Side-chain choices in a minibinder for a Fusibacter DUF1850 protein

A phenylalanine flanked by glycines sits on a loop of the target, a DUF1850 domain-containing protein from Fusibacter. The site around it includes nonpolar strand residues and another loop bearing histidine, serine, phenylalanine and glutamate. All structures and binding outcomes here are computed rather than measured.

The target sequence: MKGKPRVAFPSLKKGMTFIGIGIMILGIFIWTHRELKLVISHQETGEVYLTMPVHAGDLLTYEWIHSFEHIPWYEDFRIIGESCLDLEEIRVAGFGAGIPENKGTVTVKEGMVYMSNIHEIFKEIQWINSQTANQYIAVNDKPIIRGSELPHHEPILLKIERRFQLWRKPQ

The starting minibinder, 76 residues long: MRKAAKVEDKGTTEYFFLGKNGELLMIRVSDEEVIAALYTRSGVKKRTISREQFEEMEERGLEEEAEKLVKEILAE

In silico complex, binder last:
């Protein structure tokens, strides 16, 4: 009388080996297809408010207008890569025709003071959001989010991360 | 504070001082008053200072004195 056949160990080991190889290949594919993303989130909870694709060389502008003085303020960052923002220029409203002492790095034009060639590296941008400061963030001069779309008086984080993107949404 | 800018126009002088943490101190000197404004990514804090205080800051070195003033403003 023939006993119950056992499942052959080689066929089970082959099945487990193919699954392991498949997981490794998928892991490599995901890792190699990570793209730069701009991520805006809550500093403490990690709640994500915005994620969008970006590229090295993109211009990130942080803009706000002080409600008390109605003075516009701009910071221009060059996106270099993951956790790497290069602050290139600050613009603030000032007197128009003044002559700057800092030749080559400060110019005055049309009521704005341009402080250029700063080149300070930031890993991230952090702020306490104000919905009344009329602030927004732009990428390549296109507004992407406003302070009114973020929680009032909450700590916000903007960071450049690499994340996997399998496909792109239609524009 | 380092990397300052100075802009003069019609009897008003604006000094700009850059800090390491995205801070900008502006000191505006006019015939009528001296205003210090500390700009951060989270808002602005203003303070009126006396001409005497400003002159003392100039004598001691504006960049070092600006850093002390920023620390005082942030401690409020």
């Amino acid at each position: 009388m023939k006993g119950k056949p056992r499942v052959a160990f080689p066929s089970l080991k082959k099945g487990m080996t193919f699954i392991g190889i498949g997981i490794m290949i998928l892991g490599i594919f995901i890792w190699t297809h990570r793209e730069l993303k701009l991520v805006i989130s809550h500093q403490e909870t990690g709640e994500v408010y915005l994620t969008m694709p970006v590229h090295a060389g993109d211009l990130l502008t942080y803009e706000w207008i002080h409600s008390f003085e109605h003075i516009p303020w701009y910071e221009d960052f060059r996106i270099i890569g993951e956790s790497c923002l290069d602050l290139e220029e600050i613009r603030v409203a000032g007197f128009g025709a003044g002559i700057p002492e800092n030749k080559g790095t400060v110019t005055v034009k049309e009521g704005m003071v341009y402080m250029s060639n700063i080149h300070e590296i930031f890993k991230e941008i952090q702020w306490i959001n104000s919905q009344t400061a009329n602030q927004y963030i732009a990428v390549n001069d296109k507004p992407i989010i406003r302070g009114s779309e973020l929680p009032h008086h909450e700590p916000i984080l903007l960071k450049i991360e690499r994340r996997f993107q399998l496909w792109r949404k239609p524009q | 504070m380092r990397k300052a800018a100075k802009v003069e126009d019609k009897g008003t002088t604006e000094y700009f001082f850059l800090g390491k943490n995205g801070e900008l101190l502006m000191i505006r000197v006019s015939d009528e008053e001296v205003i210090a404004a500390l700009y951060t990514r989270s808002g602005v804090k203003k303070r009126t200072i006396s001409r005497e205080q400003f002159e003392e800051m100039e004598e001691r070195g504006l960049e070092e004195e600006a850093e002390k003033l920023v620390k005082e403003i942030l401690a409020e």

The binder meets the target with five strands and their connecting loops. Each design edits the baseline, meaning the best binder so far, and its edits carry forward only if it ranks higher.

The first design is A5S/D9E. On the binder's first strand, A5 rests against target V106 and M115 and makes a backbone hydrogen bond to N102, while D9 touches target F95. This binder is predicted to underperform the baseline by a wide margin, and it has no reliable docked structure. A hydroxyl may be unwelcome on that nonpolar patch, though either edit could be responsible.

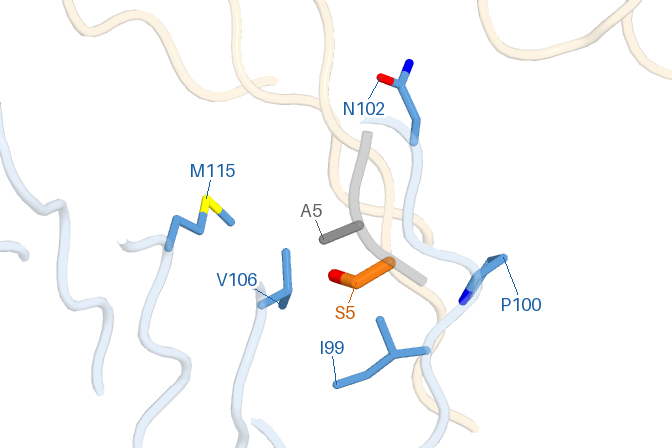
A5S beside target N102, V106 and M115, with the old side chain gray, the new one orange and target residues blue. These views use one predicted model apiece and draw its polar contacts as dashes; some don't hold up in repeat predictions, and the text doesn't count them.

A5Q/Y39H changes the same alanine along with binder Y39, which lies on the fourth strand against target H66 and W73. The pair appears highly detrimental to predicted binding, and no dependable complex emerges. Glutamine may be too long and polar for the alanine's place, and histidine offers less ring surface than tyrosine.

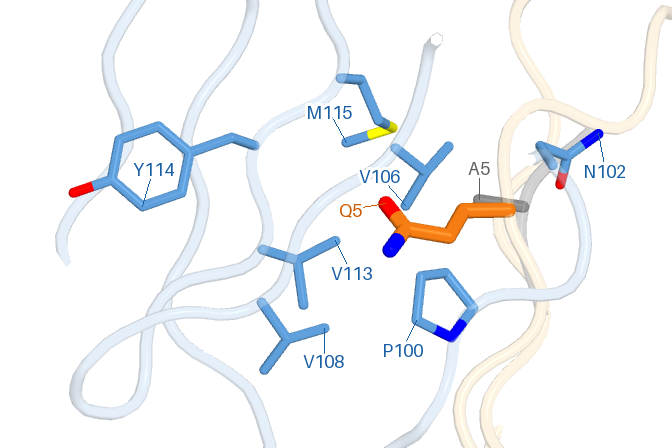
A5Q laid onto the earlier design's pose, near target V106, V108, V113 and M115.

K6R alters a first-strand lysine that touches target E101 and pairs with it backbone to backbone. The edit seems to hurt modelled binding, leaving the binder's placement uncertain. Arginine keeps the charge and could make the same backbone bond, so the contacts do not explain the result.

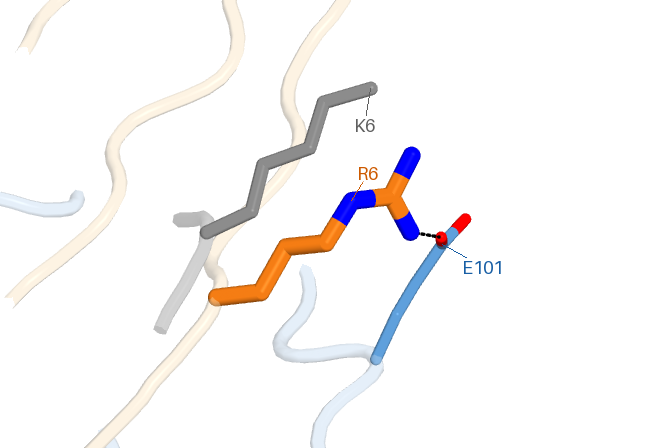
K6R next to target E101.

K20S/S42N edits two binder loop residues. K20 only grazes target E120 and F122, while S42 sits against target I128 and hydrogen-bonds to its backbone. The design falls short of the baseline in predicted binding and lacks a convincing bound arrangement. Asparagine may not reproduce serine's short-range bond, but its effect is not isolated.

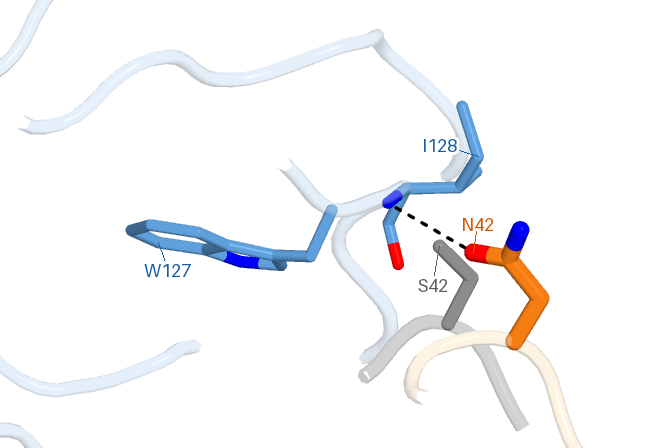
S42N beside target W127 and I128.

T12Q/S42W replaces that serine again, together with second-strand T12, which touches target F95. The edits appear detrimental to computed binding, with no trustworthy structure to inspect. Tryptophan removes the hydroxyl that bonds to target I128 and adds considerable bulk, which could contribute.

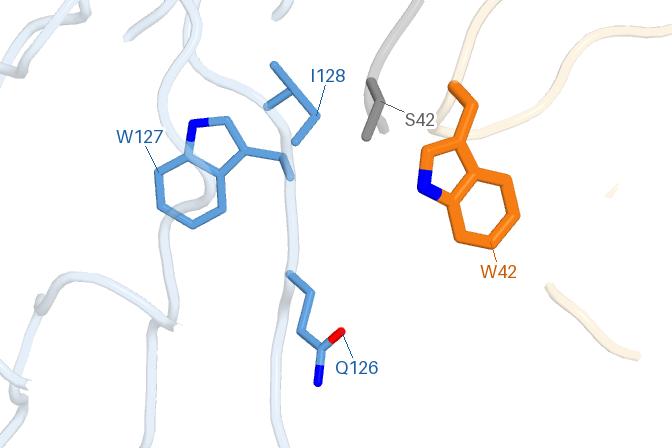
S42W near target Q126, W127 and I128.

A4L enlarges a first-strand alanine whose contact is a backbone hydrogen bond to target N102. It seems to help predicted binding and enters the baseline. Leucine lies against target M115 and I118. Binder R2 now touches target I118 and bonds to its backbone, binder L18 shifts from I118 to target L87, and binder R41 loses some contact with target Y62 and E75. The likely benefit is burial of nonpolar surface that alanine cannot reach.

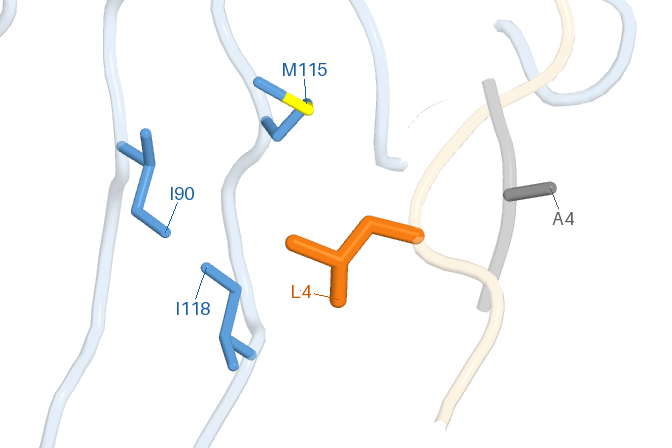
A4L with target I90, M115 and I118.

Next comes E14S/K46H. Binder E14, on the second strand, touches target F95, and K46, on the fifth, forms a salt bridge with target E69. This binder is predicted to outperform the baseline, so both edits stay. S14 still touches F95, while H46 meets target F68, as does binder I35. New salt bridges join binder K6 to target E101 and binder R28 to target E69, although binder F16 loses target V113. Removing a carboxylate from beside an aromatic ring plausibly helps, and E69 still has a charged partner.

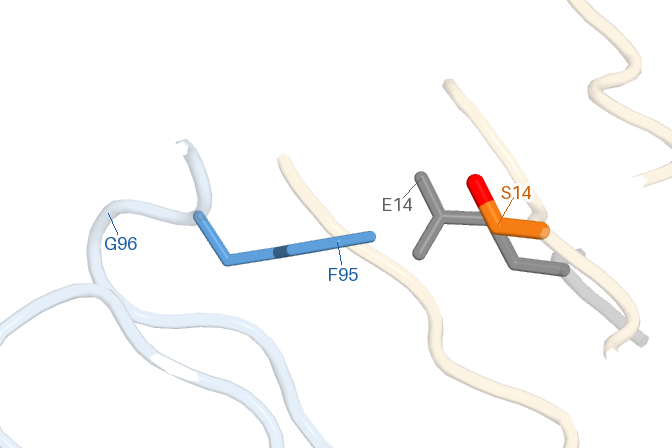
E14S beside target F95 and G96.

E8F/S42V changes first-strand E8, which pairs with the backbone of target I99, and the loop serine bonded to target I128. The combination appears detrimental to modelled binding. F8 keeps the backbone pairing and V42 still touches I128, but the serine's hydrogen bond is gone, as is a backbone bond from binder T40 to target H66. These losses may outweigh new contacts with target N102 and Q126.

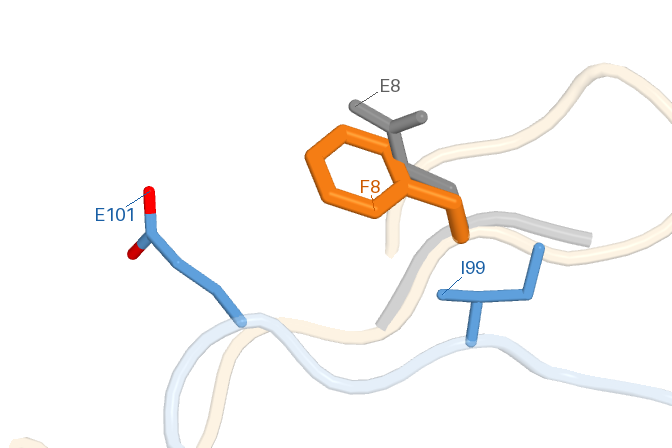
E8F near target I99 and E101.

In F16Q/A37I, the outgoing residues are second-strand F16, nestled among target V92, F95 and M115, and fourth-strand A37, against target F68. The pair seems to hurt predicted binding badly, and the binder cannot be placed with confidence. A polar amide is probably a poor substitute for a ring in that hydrophobic cluster, and isoleucine may also crowd F68.

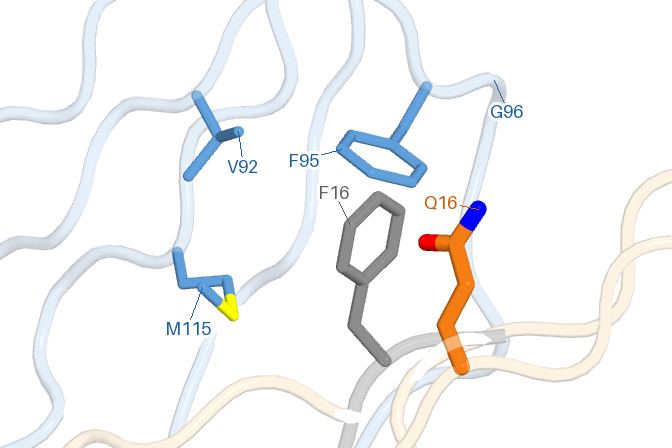
F16Q among target V92, F95 and M115.

R28L/V44I replaces the third-strand arginine that pairs with target E69 and a fifth-strand valine touching target H66 and F68. The design trails the baseline by a long way in computed binding and yields no reliable complex. Leucine cannot form the salt bridge, a plausible cause, though the larger isoleucine may share the blame.

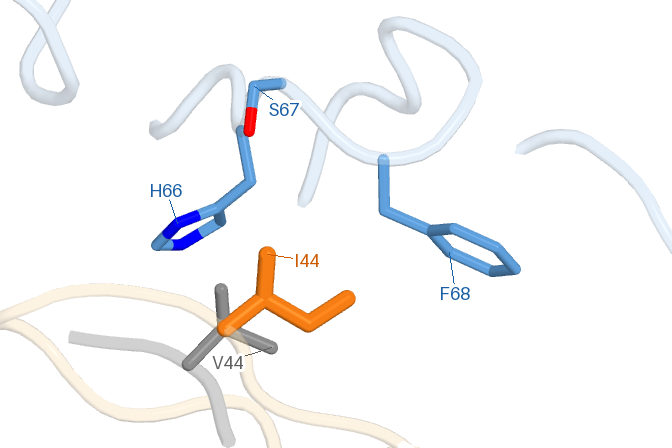
V44I beside target H66, S67 and F68.

S14E returns the binder serine touching target F95 to glutamate, leaving H46 in place. It appears detrimental to predicted binding. Glutamate still touches F95, but the salt bridge from binder K6 to target E101 disappears. Undoing one half of a pair is informative: serine contributes in its own right, perhaps by being small and uncharged, while the value of H46 remains unsettled.

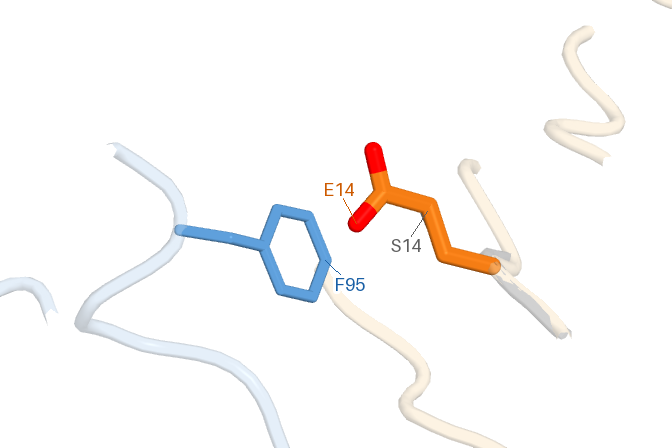
S14E next to target F95.

L4V shortens the binder leucine lying on target M115 and I118. This seems to hurt modelled binding. Valine only brushes target V106 and M115, and the packing of binder R2 on target I118 and binder L18 on target L87 is lost. With both alanine and valine ranking below leucine, the position apparently needs reach as well as hydrophobicity.

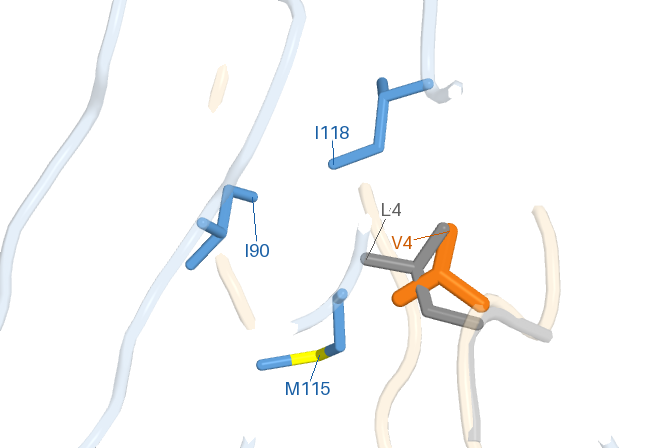
L4V with target I90, M115 and I118.

E8W/V44D edits the binder glutamate paired with the backbone of target I99 and the valine against target H66 and F68. This binder surpasses the baseline in predicted binding, and both edits carry forward. W8 keeps the backbone bond and adds packing against I99. D44 hydrogen-bonds to target H66 and S67 and to the backbone of S67 and F68. A short carboxylate is well suited to a loop offering hydrogen-bond donors, but either edit could supply the gain.

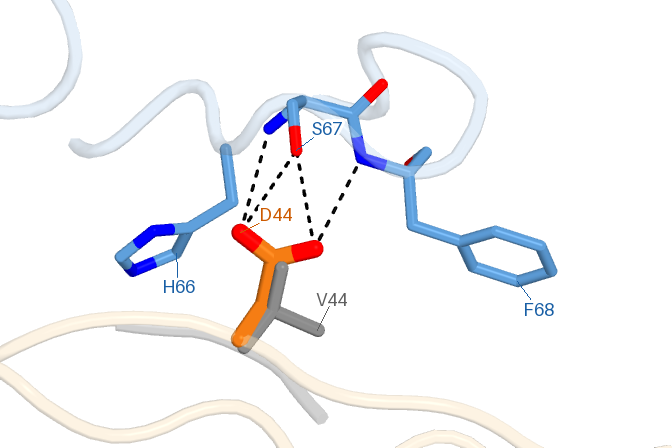
V44D beside target H66, S67 and F68.

F16W/L18A redistributes bulk along the binder's second strand, where F16 contacts target V92, F95 and M115 and L18 contacts target L87. It appears strongly detrimental to computed binding. W16 retains V92 and F95 but loses M115, A18 makes no lasting contact, and binder R2 lets go of target I118 and E120. A larger ring does not seem to make up for a shortened neighbour.

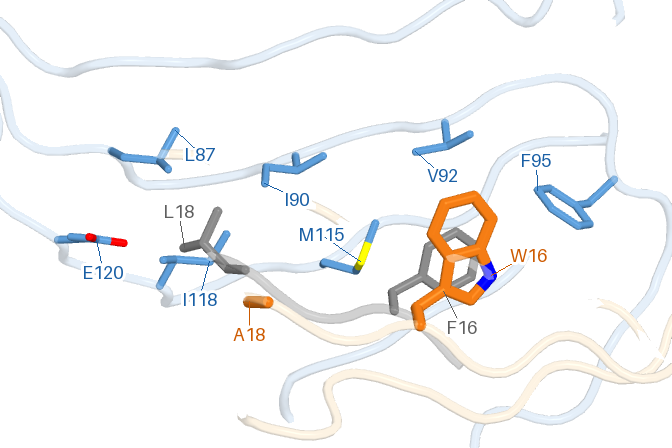
F16W/L18A near target L87, V92, F95, M115 and I118.

A37W puts a large ring in place of the fourth-strand alanine touching target F68. It seems to hurt predicted binding. Tryptophan reaches both F68 and E69, and contacts appear elsewhere with target W64, W73 and Q126. However, binder T40 loses its backbone bond to target H66, and binder R41 no longer packs against target W64 and E75. The bulk may nudge the sheet out of position, so added contacts need not mean a better fit.

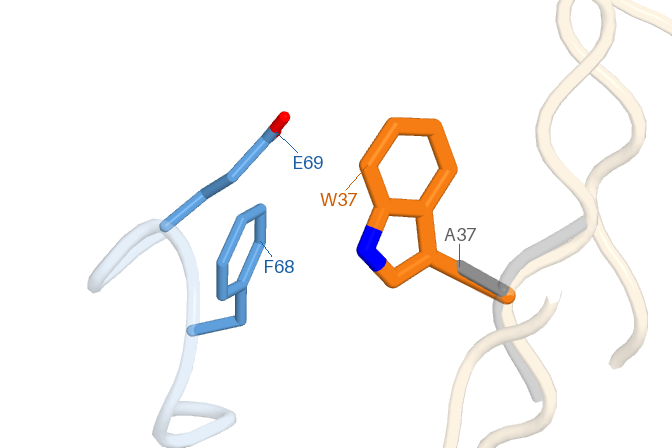
A37W beside target F68 and E69.

L4P/D44E changes the binder leucine on target M115 and I118 and the aspartate bonded to the target loop from H66 to F68. The design is predicted to bind far less well than the baseline. P4 has a backbone bond to target N102 but none of leucine's packing. E44 keeps the bonds to S67 and F68, while both it and binder T40 lose their bonds to H66. Proline may distort the strand and glutamate may be too long, but the effects cannot be separated.

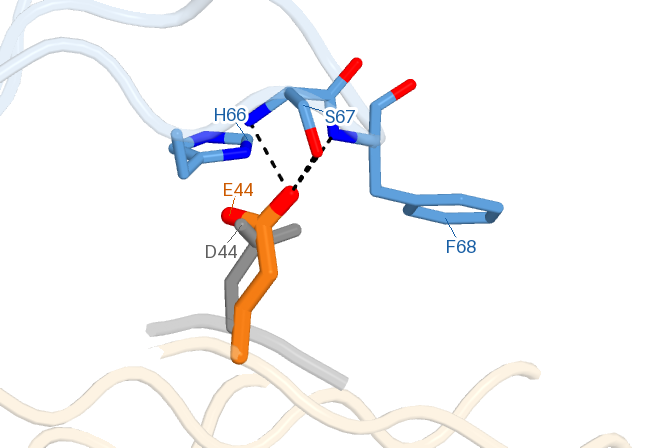
D44E beside target H66, S67 and F68.

The best design overall carries A4L/E8W/E14S/V44D/K46H. It ranks far above the start in predicted binding, and its interface is modelled with confidence.

Its sequence: MRKLAKVWDKGTTSYFFLGKNGELLMIRVSDEEVIAALYTRSGDKHRTISREQFEEMEERGLEEEAEKLVKEILAE

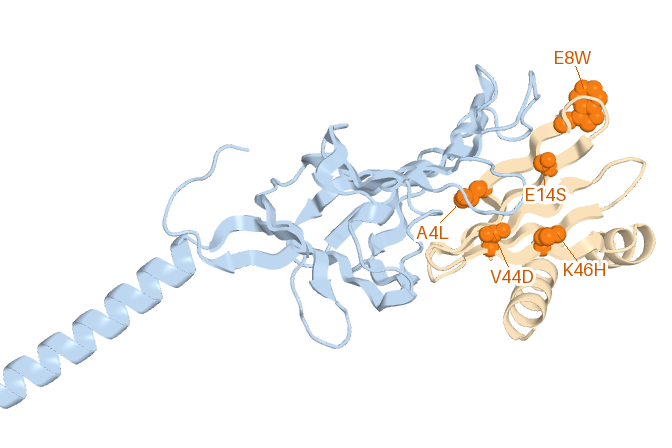
The final complex, with the target pale blue, the binder pale orange and side chains that differ from the start as orange spheres.

For this target, the predictions favor a first strand that pairs with the backbone of target I99 and E101 and covers the nonpolar surface nearby. On the binder, that means leucine at 4 to reach target M115 and I118, alanine at 5, lysine over arginine at 6 and valine at 7. Around target F95, V92 and L87, they favor small, neutral S14 with hydrophobic F16 and L18.

At the target loop from H66 to E69, the favored binder offers a short carboxylate at 44, a positive R28, a small A37 and the rings of Y39 and H46, while its S42 bonds to the backbone of target I128. Support for binder W8, D44 and H46 comes only from paired edits. The predictions argue against a shorter side chain at 4, glutamate at 14 and tryptophan at 37. With less certainty, because the edits come in pairs, they also disfavor polar residues at 5 or 16 and the loss of L18, R28 or S42.